# Fitting an antibody to an acyl carrier protein from Okeania

How can an antibody cover oily side chains while accommodating the polar groups among them? This site on an acyl carrier protein from Okeania mixes methionine, valine and phenylalanine with glutamines and charged residues on its helices, beside a loop with exposed backbone groups.

Target sequence: MNEQRTEQYYELIDKLVKCPNGKEPDVLDENIELVDAGFVSVLMQVGQAQIHHGNQDGAKFLFHLARELAKQLGLYPDPEAATTPAH

Starting antibody Fv: VH: QVQLVESGGGVVQPGRSLRLSCAASGFTFSKAIMHWVRQAPGKGLEWVAVIIDELDYEYSVDSVKGRFTISRDNSKNTLFLQMNSLRAEDTAVYYCAKFDLVNISSDEDFVWGQGTTVTVSS VL: QSVLTQPPSVSAAPGQKVTISCSGSSSIMEVLGISWYQQLPGTAPKLLIYDNNKRASGIPDRFSGSKSGTSTTLGITGLQTGDEADYYCGTNDFAYLRRVFGGGTKLTVL

The two are predicted to dock like this:
Amino acid sequence: MNEQRTEQYYELIDKLVKCPNGKEPDVLDENIELVDAGFVSVLMQVGQAQIHHGNQDGAKFLFHLARELAKQLGLYPDPEAATTPAH
Amino acid sequence: QVQLVESGGGVVQPGRSLRLSCAASGFTFSKAIMHWVRQAPGKGLEWVAVIIDELDYEYSVDSVKGRFTISRDNSKNTLFLQMNSLRAEDTAVYYCAKFDLVNISSDEDFVWGQGTTVTVSS
Amino acid sequence: QSVLTQPPSVSAAPGQKVTISCSGSSSIMEVLGISWYQQLPGTAPKLLIYDNNKRASGIPDRFSGSKSGTSTTLGITGLQTGDEADYYCGTNDFAYLRRVFGGGTKLTVL
């Protein structure tokens, strides 16, 4: 993943964190070319950093977003299994 | 130095209960992602359960769901595994473990206890 | 069935080198770092490699990790009889925030 792409991912995360509640789908739609496995990876890394800094709300938001995008991108089995354990 | 010490294993009959404990030291326990992992005799490692306080999240493998409960007491730096309705297939060494979710930034983010043995037999 | 696939066994003579593979789905291999563990007989697993290729503290440089496409490899050079152990790869499954392990590889040093 190149440095420019990584900066674009961080900028998208910043937009998502700062946008009004409920506008995250609009921000994602406007930036759909960035919504890929690399973005999910960066979301998880930033979310884990929030755990280490004790930012519970930030961590919950970023992990929730990463898990939802992973389902939509088909990175894990069967979207209907999102509320049940994988085998 | 990060340390994890398990206790509470033993020999029990099927259908009985056991509670495993894991005493933790050397890190900020309340912010750590904690796991139980088991290994049946002659078999590989099987992840059992995770607890993440920062996310209000707990999850366990299907074979133990409804029977085992992972919990923690942050004031005592202690992780627990309550094991109810034990079966012969639950016979294993149970390890307490500290693992991060994504990338490990230091080898202290991958720590295992020594394990405690649970034997379920008639 | 394990999410991560390893060969069940490998063997080589002392002084030789061996590699142990660990493969998973392309999505897992693109997103998550792989760790490697050594389990000597009768002991708890010990971390060798984290984040695909970083050695844990105290691990000699004859142990190495690498990533190639959808596969991750543990390499061991200058094999010693004390390297005879079970080796596991592991990673996280972030859809369920759980840990997954490979089935393990038994290394025999002949």
């Amino acid at each position: 993943m190149n440095e420019q792409r990584t900066e674009q991912y961080y900028e998208l995360i910043d937009k998502l964190v700062k946008c009004p509640n409920g506008k995250e789908p609009d921000v994602l739609d406007e930036n759909i070319e960035l919504v890929d496995a690399g973005f999910v990876s960066v979301l998880m890394q930033v979310g884990q950093a929030q755990i280490h800094h004790g930012n519970q709300d930030g961590a919950k938001f970023l992990f929730h977003l990463a898990r939802e995008l992973a389902k939509q991108l088909g990175l894990y089995p069967d979207p209907e299994a999102a509320t049940t354990p994988a085998h | 130095q990060v340390q994890l010490v398990e206790s509470g294993g033993g020999v029990v009959q099927p259908g009985r209960s056991l509670r495993l404990s894991c005493a933790a030291s050397g890190f900020t326990f309340s912010k750590a992602i904690m796991h139980w992992v088991r290994q049946a005799p002659g078999k590989g490692l099987e992840w059992v359960a995770v607890i993440i306080d920062e996310l209000d999240y707990e999850y366990s493998v299907d074979s133990v769901k409804g029977r085992f409960t992972i919990s923690r007491d942050n004031s005592k730096n202690t992780l627990f595994l309550q094991m109810n309705s034990l079966r012969a297939e639950d016979t294993a060494v149970y390890y307490c473990a500290k693992f991060d979710l994504v990338n490990i930034s230091s080898d202290e983010d991958f720590v295992w206890g020594q394990g405690t043995t649970v034997t379920v037999s008639s | 069935q394990s999410v991560l696939t390893q060969p069940p066994s490998v063997s080589a003579a002392p002084g030789q080198k061996v590699t142990i593979s660990c493969s998973g789905s392309s999505s897992i291999m693109e997103v998550l770092g792989i760790s490697w563990y050594q389990q000597l007989p009768g002991t708890a697993p010990k971390l060798l490699i984290y984040d695909n290729n970083k050695r844990a503290s105290g691990i000699p440089d004859r142990f190495s990790g690498s990533k190639s496409g959808t596969s991750t490899t543990l390499g061991i050079t200058g094999l010693q009889t004390g390297d005879e152990a079970d080796y596991y790869c592991g990673t996280n499954d972030f859809a369920y925030l759980r840990r997954v392990f490979g089935g393990g590889t038994k290394l025999t040093v002949l």

H: and L: mark the antibody's heavy and light chains, unprefixed residues belong to the target, and numbering is sequential along each chain. Every structure and effect on binding here is computed by a predictive model, not measured. Each candidate is built on and compared with the current lead, initially the starting design.

## Valine, methionine, tyrosine and arginine at H:54, L:26, L:94 and L:96

What happens with valine in place of H:Glu54, methionine in place of L:Ser26, tyrosine in place of L:Phe94 and arginine in place of L:Tyr96?

Prediction: The candidate comes out ahead and becomes the current lead. H:Val54 keeps the contact with Ile51 and packs against Gln56, replacing a backbone hydrogen bond. L:Tyr94 retains Val40 and Ala70 but trades Met44 and Tyr76 for Leu75. L:Arg96 loses Pro85 and hydrogen-bonds to the Ala81 backbone, while L:Met26 has no steady partner. No single mutation can take the credit.

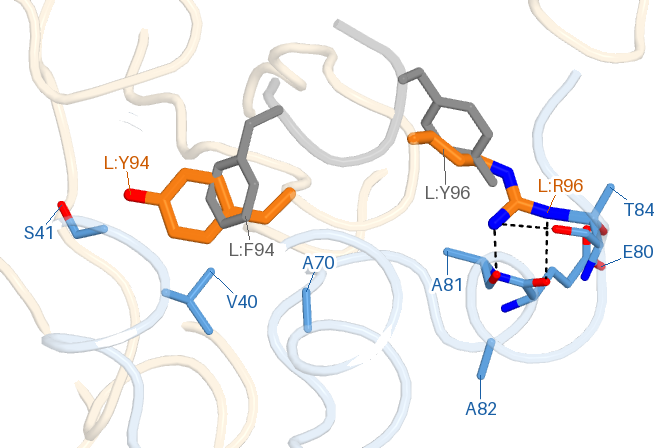
Tyrosine in place of L:Phe94 and arginine in place of L:Tyr96, old side chains gray and new orange, with target residues including Val40, Ala70 and Ala81 in blue. In every panel, a dashed line is a polar contact in that particular model; the text follows the consensus of the predictions, so the two can differ.

## Alanine in place of H:Asp100

How does a methyl group compare with this acidic CDR-H3 side chain?

Prediction: Computed binding goes down. Aspartate rests against Gln48, whereas alanine only grazes it, though that difference alone may not explain the result.

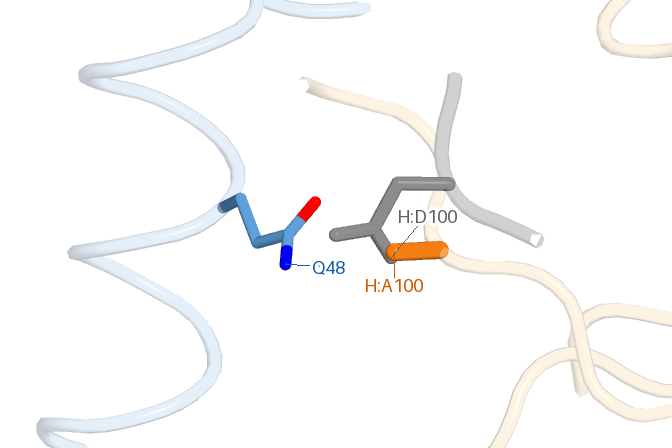
Alanine in place of H:Asp100, with Gln48.

## Tyrosine in place of L:Asp93

What does an aromatic ring do at this CDR-L3 position?

Prediction: It scores below the current lead. Aspartate packs against Pro77; tyrosine hydrogen-bonds to that residue's backbone and lies against Pro79. These reasonable-looking contacts leave the decline unexplained.

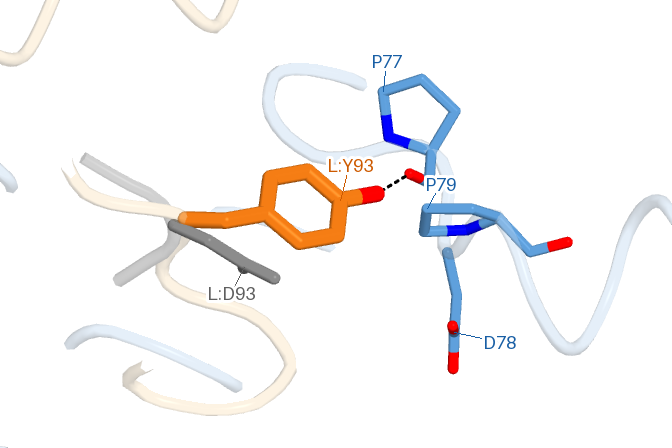
Tyrosine in place of L:Asp93, with Pro77 and Pro79, the old binder overlaid on the new pose.

## Tyrosine in place of L:Gly33

What follows when CDR-L1 gains a large side chain where it has none?

Prediction: The mutation is predicted to stabilize the complex and is carried forward. Glycine has no steady contact, but tyrosine packs against Gln45 and hydrogen-bonds to it. The pose also shifts: L:Met26 meets Tyr76, and backbone hydrogen bonds link L:Ser27 to Leu75 and L:Asn92 to Tyr76. The benefit may therefore come partly from reseating the light chain.

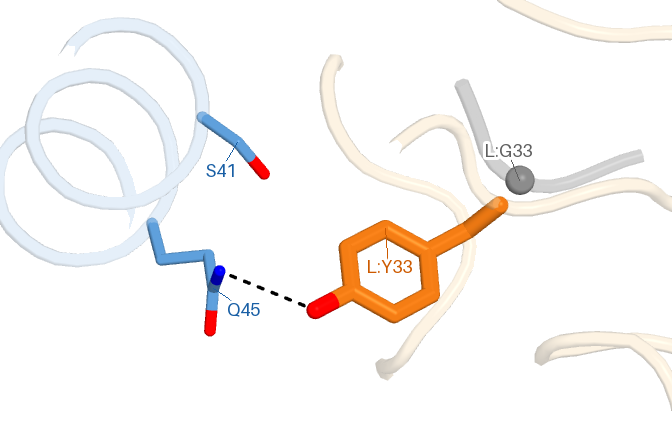
Tyrosine in place of L:Gly33, with Ser41 and Gln45, the old binder overlaid on the new pose.

## Tyrosine in place of H:Asp56

How does CDR-H2 respond to exchanging a charge for a ring?

Prediction: Computed binding drops sharply. Aspartate forms a salt bridge with Lys60, which neutral tyrosine cannot reproduce. That loss is a likely cause, although the candidate has no reliable pose to inspect.

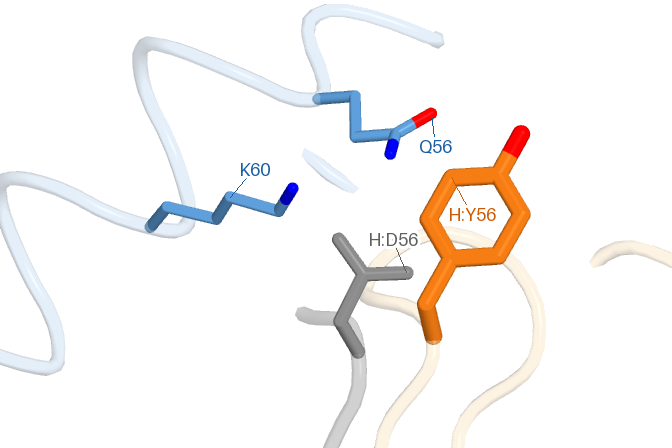
Tyrosine in place of H:Asp56, with Gln56 and Lys60.

## Aspartate in place of H:Ile33

What if this hydrophobic CDR-H1 residue becomes acidic?

Prediction: The candidate falls far behind, and its placement is uncertain. Isoleucine only brushes Ile51, so little direct contact is at stake. A charge may be poorly tolerated in these surroundings.

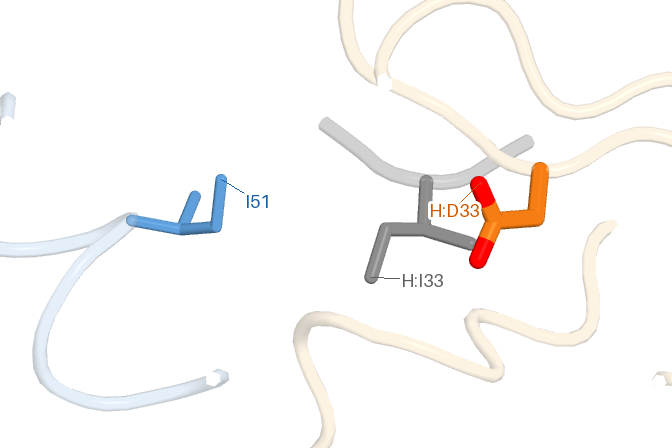
Aspartate in place of H:Ile33, with Ile51.

## Phenylalanine at H:59 and L:28, tryptophan at L:94, isoleucine at L:97

How does a candidate fare with phenylalanine in place of both H:Tyr59 and L:Ile28, tryptophan in place of L:Tyr94 and isoleucine in place of L:Leu97?

Prediction: It scores far below the current lead, with no dependable pose. In the lead, L:Ile28 touches Ala37, Leu75 and Tyr76; L:Tyr94 touches Ser41, Met44 and Tyr76; and L:Leu97 touches Met44 and Arg67. H:Tyr59 has no steady contact. Larger or differently branched side chains may crowd this patch, but the culprit cannot be singled out.

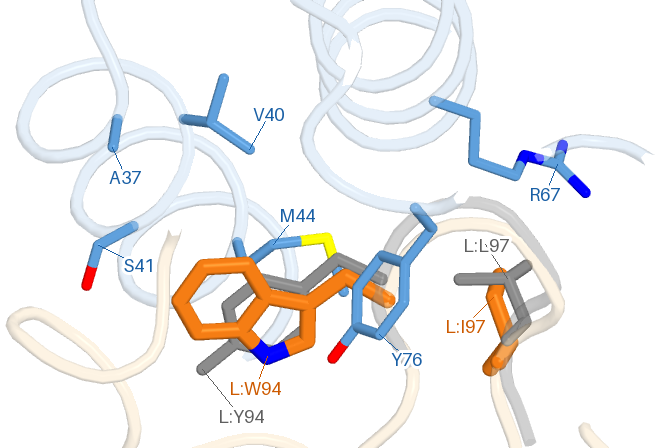
Tryptophan in place of L:Tyr94 and isoleucine in place of L:Leu97, with Met44, Arg67 and Tyr76.

## Tyrosine in place of H:Ile33

Does an aromatic side chain suit this position?

Prediction: This mutation is predicted to destabilize the complex. Like isoleucine, tyrosine skims Ile51, and it just reaches Gln48. Elsewhere, H:Leu55 loses Ala59, and the hydrogen bonds from H:Asp100 to His52 and L:Ser27 to Leu75 disappear. The ring seems to disturb the wider fit.

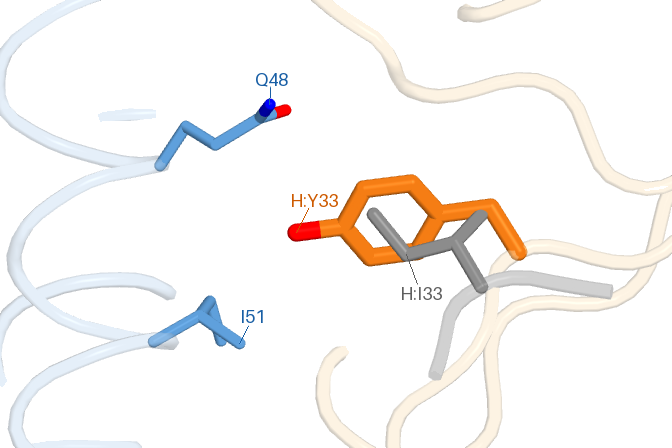
Tyrosine in place of H:Ile33, with Gln48 and Ile51.

## Glycine in place of H:Asp100

What is the effect of removing this side chain altogether?

Prediction: Computed binding goes down steeply, and no trustworthy pose emerges. In the current lead, aspartate hydrogen-bonds to Gln48 and His52. Glycine lacks those side-chain bonds and also frees the backbone, which may leave CDR-H3 too flexible.

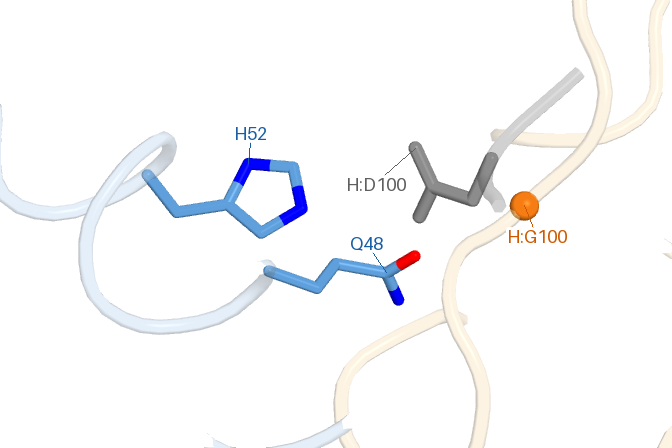
Glycine in place of H:Asp100, overlaid on the earlier pose, with Gln48 and His52.

## Leucine in place of L:Ile28

Does it matter where a side chain branches?

Prediction: Leucine comes out behind. It keeps Leu75 and Tyr76 but loses Ala37. Nearby, L:Met26 leaves Tyr76 and L:Ser27 loses its hydrogen bonds to Leu75, suggesting that isoleucine's shape helps position its neighbors.

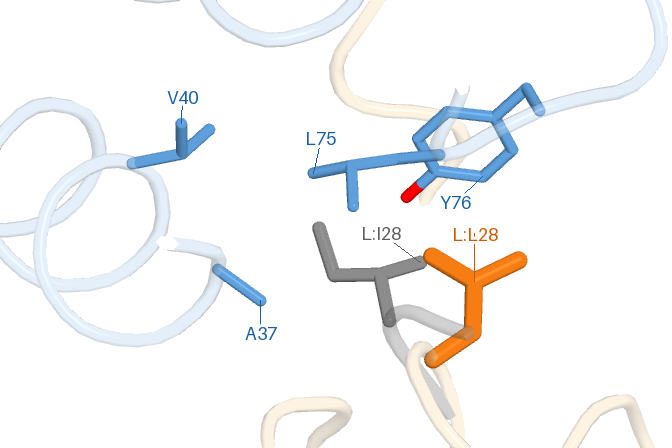
Leucine in place of L:Ile28, with Ala37, Leu75 and Tyr76.

## Proline in place of H:Asp100

What happens when this side chain closes into a ring with the backbone?

Prediction: The candidate scores above the current lead and replaces it. Proline hardly touches Gln48 and gives up aspartate's hydrogen bonds. Those from L:Tyr33 to Gln45 and from the L:Ser27 side chain to Leu75 also vanish, so contacts do not explain the gain. Proline may hold the loop in a useful shape, one that aspartate supports through bonding, alanine supports less well and glycine least.

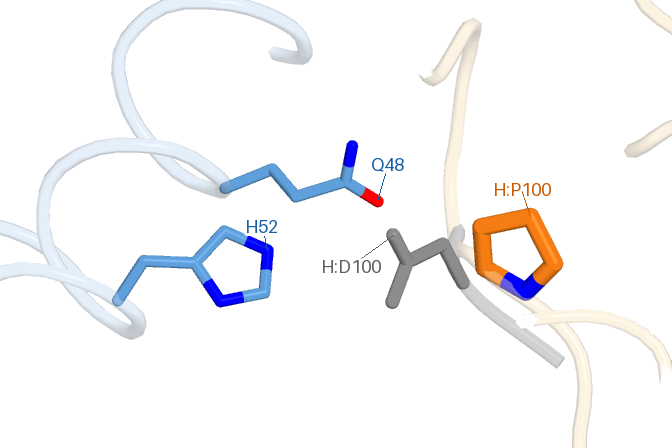
Proline in place of H:Asp100, with Gln48 and His52.

## Leucine in place of H:Lys31

How does a hydrophobic residue compare with lysine in CDR-H1?

Prediction: It is predicted to destabilize the complex greatly, leaving the pose unresolved. Lysine makes only glancing contact with Ile51 and His52, too little to account for so large an effect.

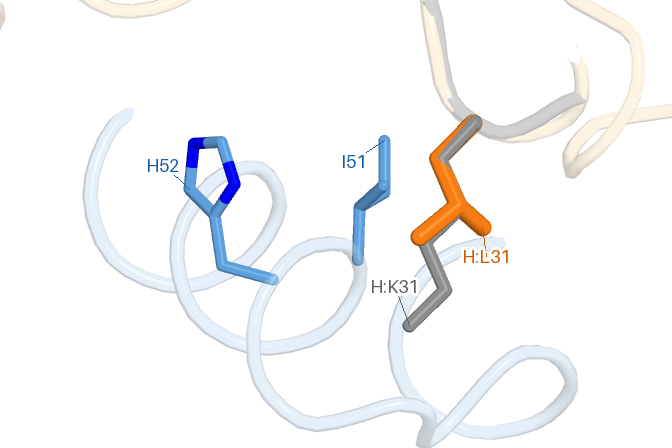
Leucine in place of H:Lys31, overlaid on the earlier pose, with Ile51 and His52.

## Glutamine in place of H:Tyr57

What comes of swapping this CDR-H2 ring for an amide?

Prediction: The candidate lands far behind and cannot be placed with confidence. Tyrosine lies against Arg67. Aromatic rings offer arginine a broad, flat surface, which flexible glutamine probably cannot match.

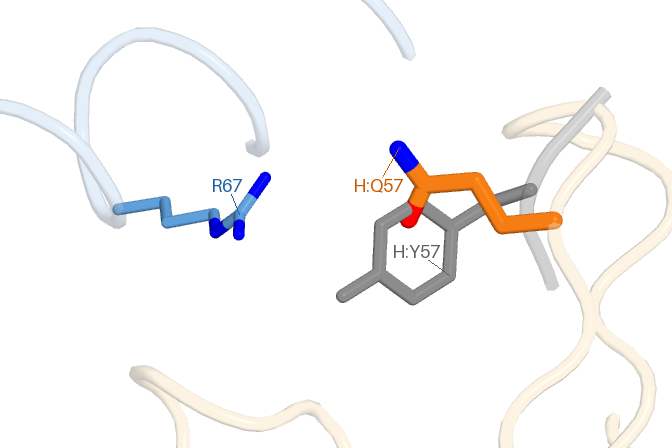
Glutamine in place of H:Tyr57, with Arg67.

## Isoleucine, phenylalanine, aspartate and proline at H:55, H:101, L:92 and L:97

What results from isoleucine in place of H:Leu55, phenylalanine in place of H:Leu101, aspartate in place of L:Asn92 and proline in place of L:Leu97?

Prediction: Computed binding falls a long way, with no credible pose. In the lead, H:Leu55 covers Ala59, Lys60 and Phe63, H:Leu101 also meets Phe63, and L:Leu97 rests on Met44 and Arg67. Backbone hydrogen bonds join H:Leu101 to Gln48 and L:Asn92 to Tyr76. Each mutation alters a contact residue, so any could be responsible.

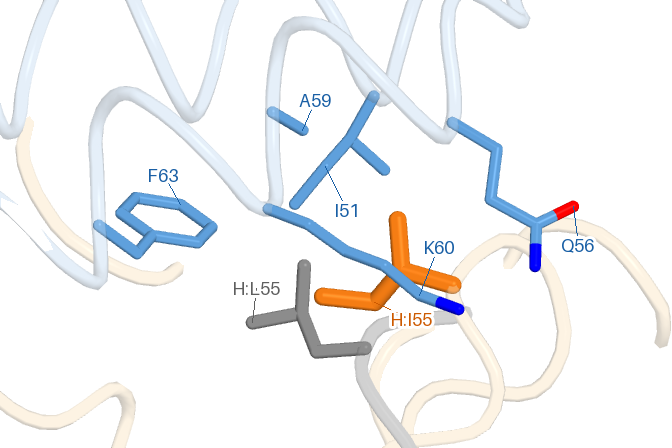
Isoleucine in place of H:Leu55, with Ala59, Lys60 and Phe63.

## Tyrosine in place of L:Arg96

How does the starting residue perform in its new surroundings?

Prediction: Computed binding goes up, and tyrosine is kept. It preserves arginine's contact with Pro79 and adds Lys71, while L:Arg98 also reaches Pro79. A neutral ring plausibly suits the neighborhood of a lysine better than another positive charge does. A mutation accepted within a group can thus be worth revisiting alone.

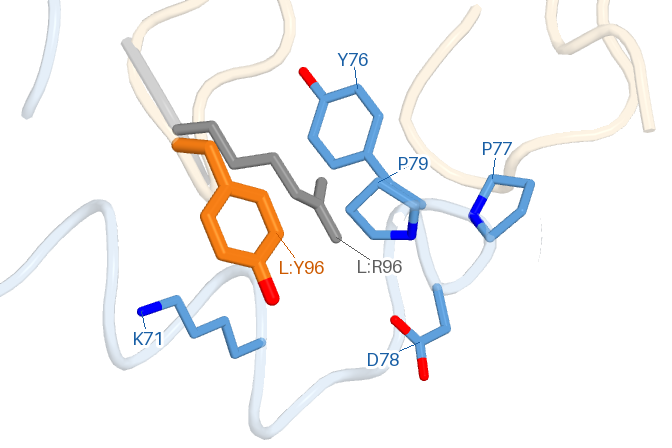
Tyrosine in place of L:Arg96, with Lys71 and Pro79.

## Aspartate, leucine, phenylalanine and lysine at H:30, H:54, L:94 and L:98

What about aspartate in place of H:Ser30, leucine in place of H:Val54, phenylalanine in place of L:Tyr94 and lysine in place of L:Arg98?

Prediction: Together they score below the current lead. H:Leu54 gains a backbone hydrogen bond to Gln56 but loses Ile51, L:Lys98 loses Pro79, and H:Leu101 loses its backbone bond to Gln48. L:Phe94 adds Ser41, while H:Asp30, like serine, has no steady partner. The losses may outweigh the gains, but individual effects are not separable.

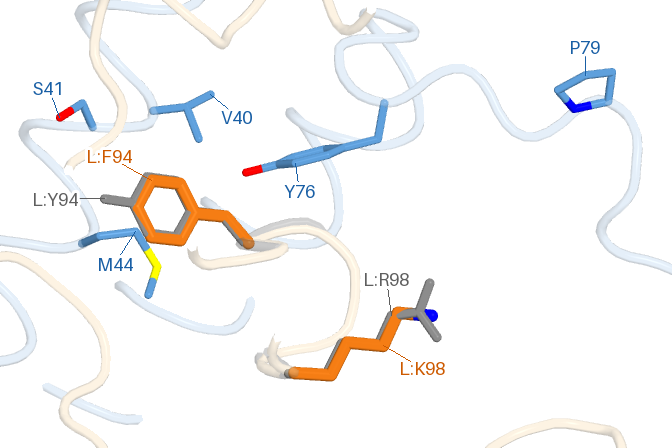
Phenylalanine in place of L:Tyr94 and lysine in place of L:Arg98, with Met44, Tyr76 and Pro79.

## Phenylalanine in place of L:Tyr94

What does removing just the hydroxyl do?

Prediction: The candidate comes out behind. Phenylalanine retains Val40, Met44 and Tyr76, including the backbone hydrogen bond, and adds Ser41. However, L:Ile28 loses Val40 and L:Arg98 loses Pro79. The hydroxyl may help indirectly, by influencing how the light-chain loops sit.

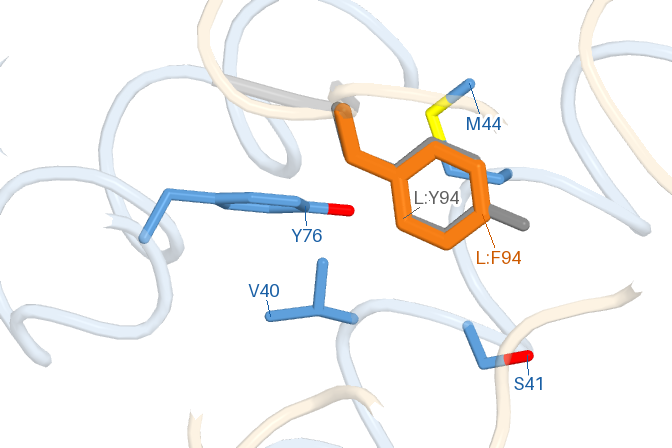
Phenylalanine in place of L:Tyr94, with Val40, Ser41, Met44 and Tyr76.

## The final design and what this target wants

The best design is the candidate that restores L:Tyr96, and it scores far above the start, with a confidently predicted interface. It differs from the start by H:Val54, H:Pro100, L:Met26, L:Tyr33 and L:Tyr94.

Final sequence: VH: QVQLVESGGGVVQPGRSLRLSCAASGFTFSKAIMHWVRQAPGKGLEWVAVIIDVLDYEYSVDSVKGRFTISRDNSKNTLFLQMNSLRAEDTAVYYCAKFPLVNISSDEDFVWGQGTTVTVSS VL: QSVLTQPPSVSAAPGQKVTISCSGSMSIMEVLYISWYQQLPGTAPKLLIYDNNKRASGIPDRFSGSKSGTSTTLGITGLQTGDEADYYCGTNDYAYLRRVFGGGTKLTVL

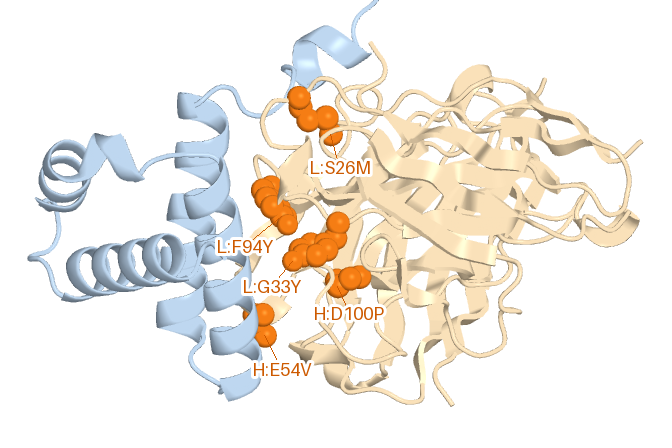
The final complex, target pale blue and binder pale orange, with side chains that differ from the start as orange spheres.

On the heavy chain, the predictions favor an acid at H:56 facing Lys60, an aromatic ring at H:57 against Arg67 and proline at H:100. Aliphatic H:Val54, H:Leu55, H:Leu101 and H:Val102 cover the helical surface around Met44, Ile51 and Phe63, though none is tested alone.

On the light chain, they favor isoleucine at L:28 and tyrosine at L:94 against Val40 and Tyr76, tyrosine at L:96 against Lys71 and Pro79, and tyrosine over glycine at L:33.

They disfavor glycine or alanine at H:100, aspartate or tyrosine at H:33, leucine at H:31 and tyrosine at L:93. Extra contacts do not reliably raise predicted binding here, and residues that scarcely touch the target can still matter greatly.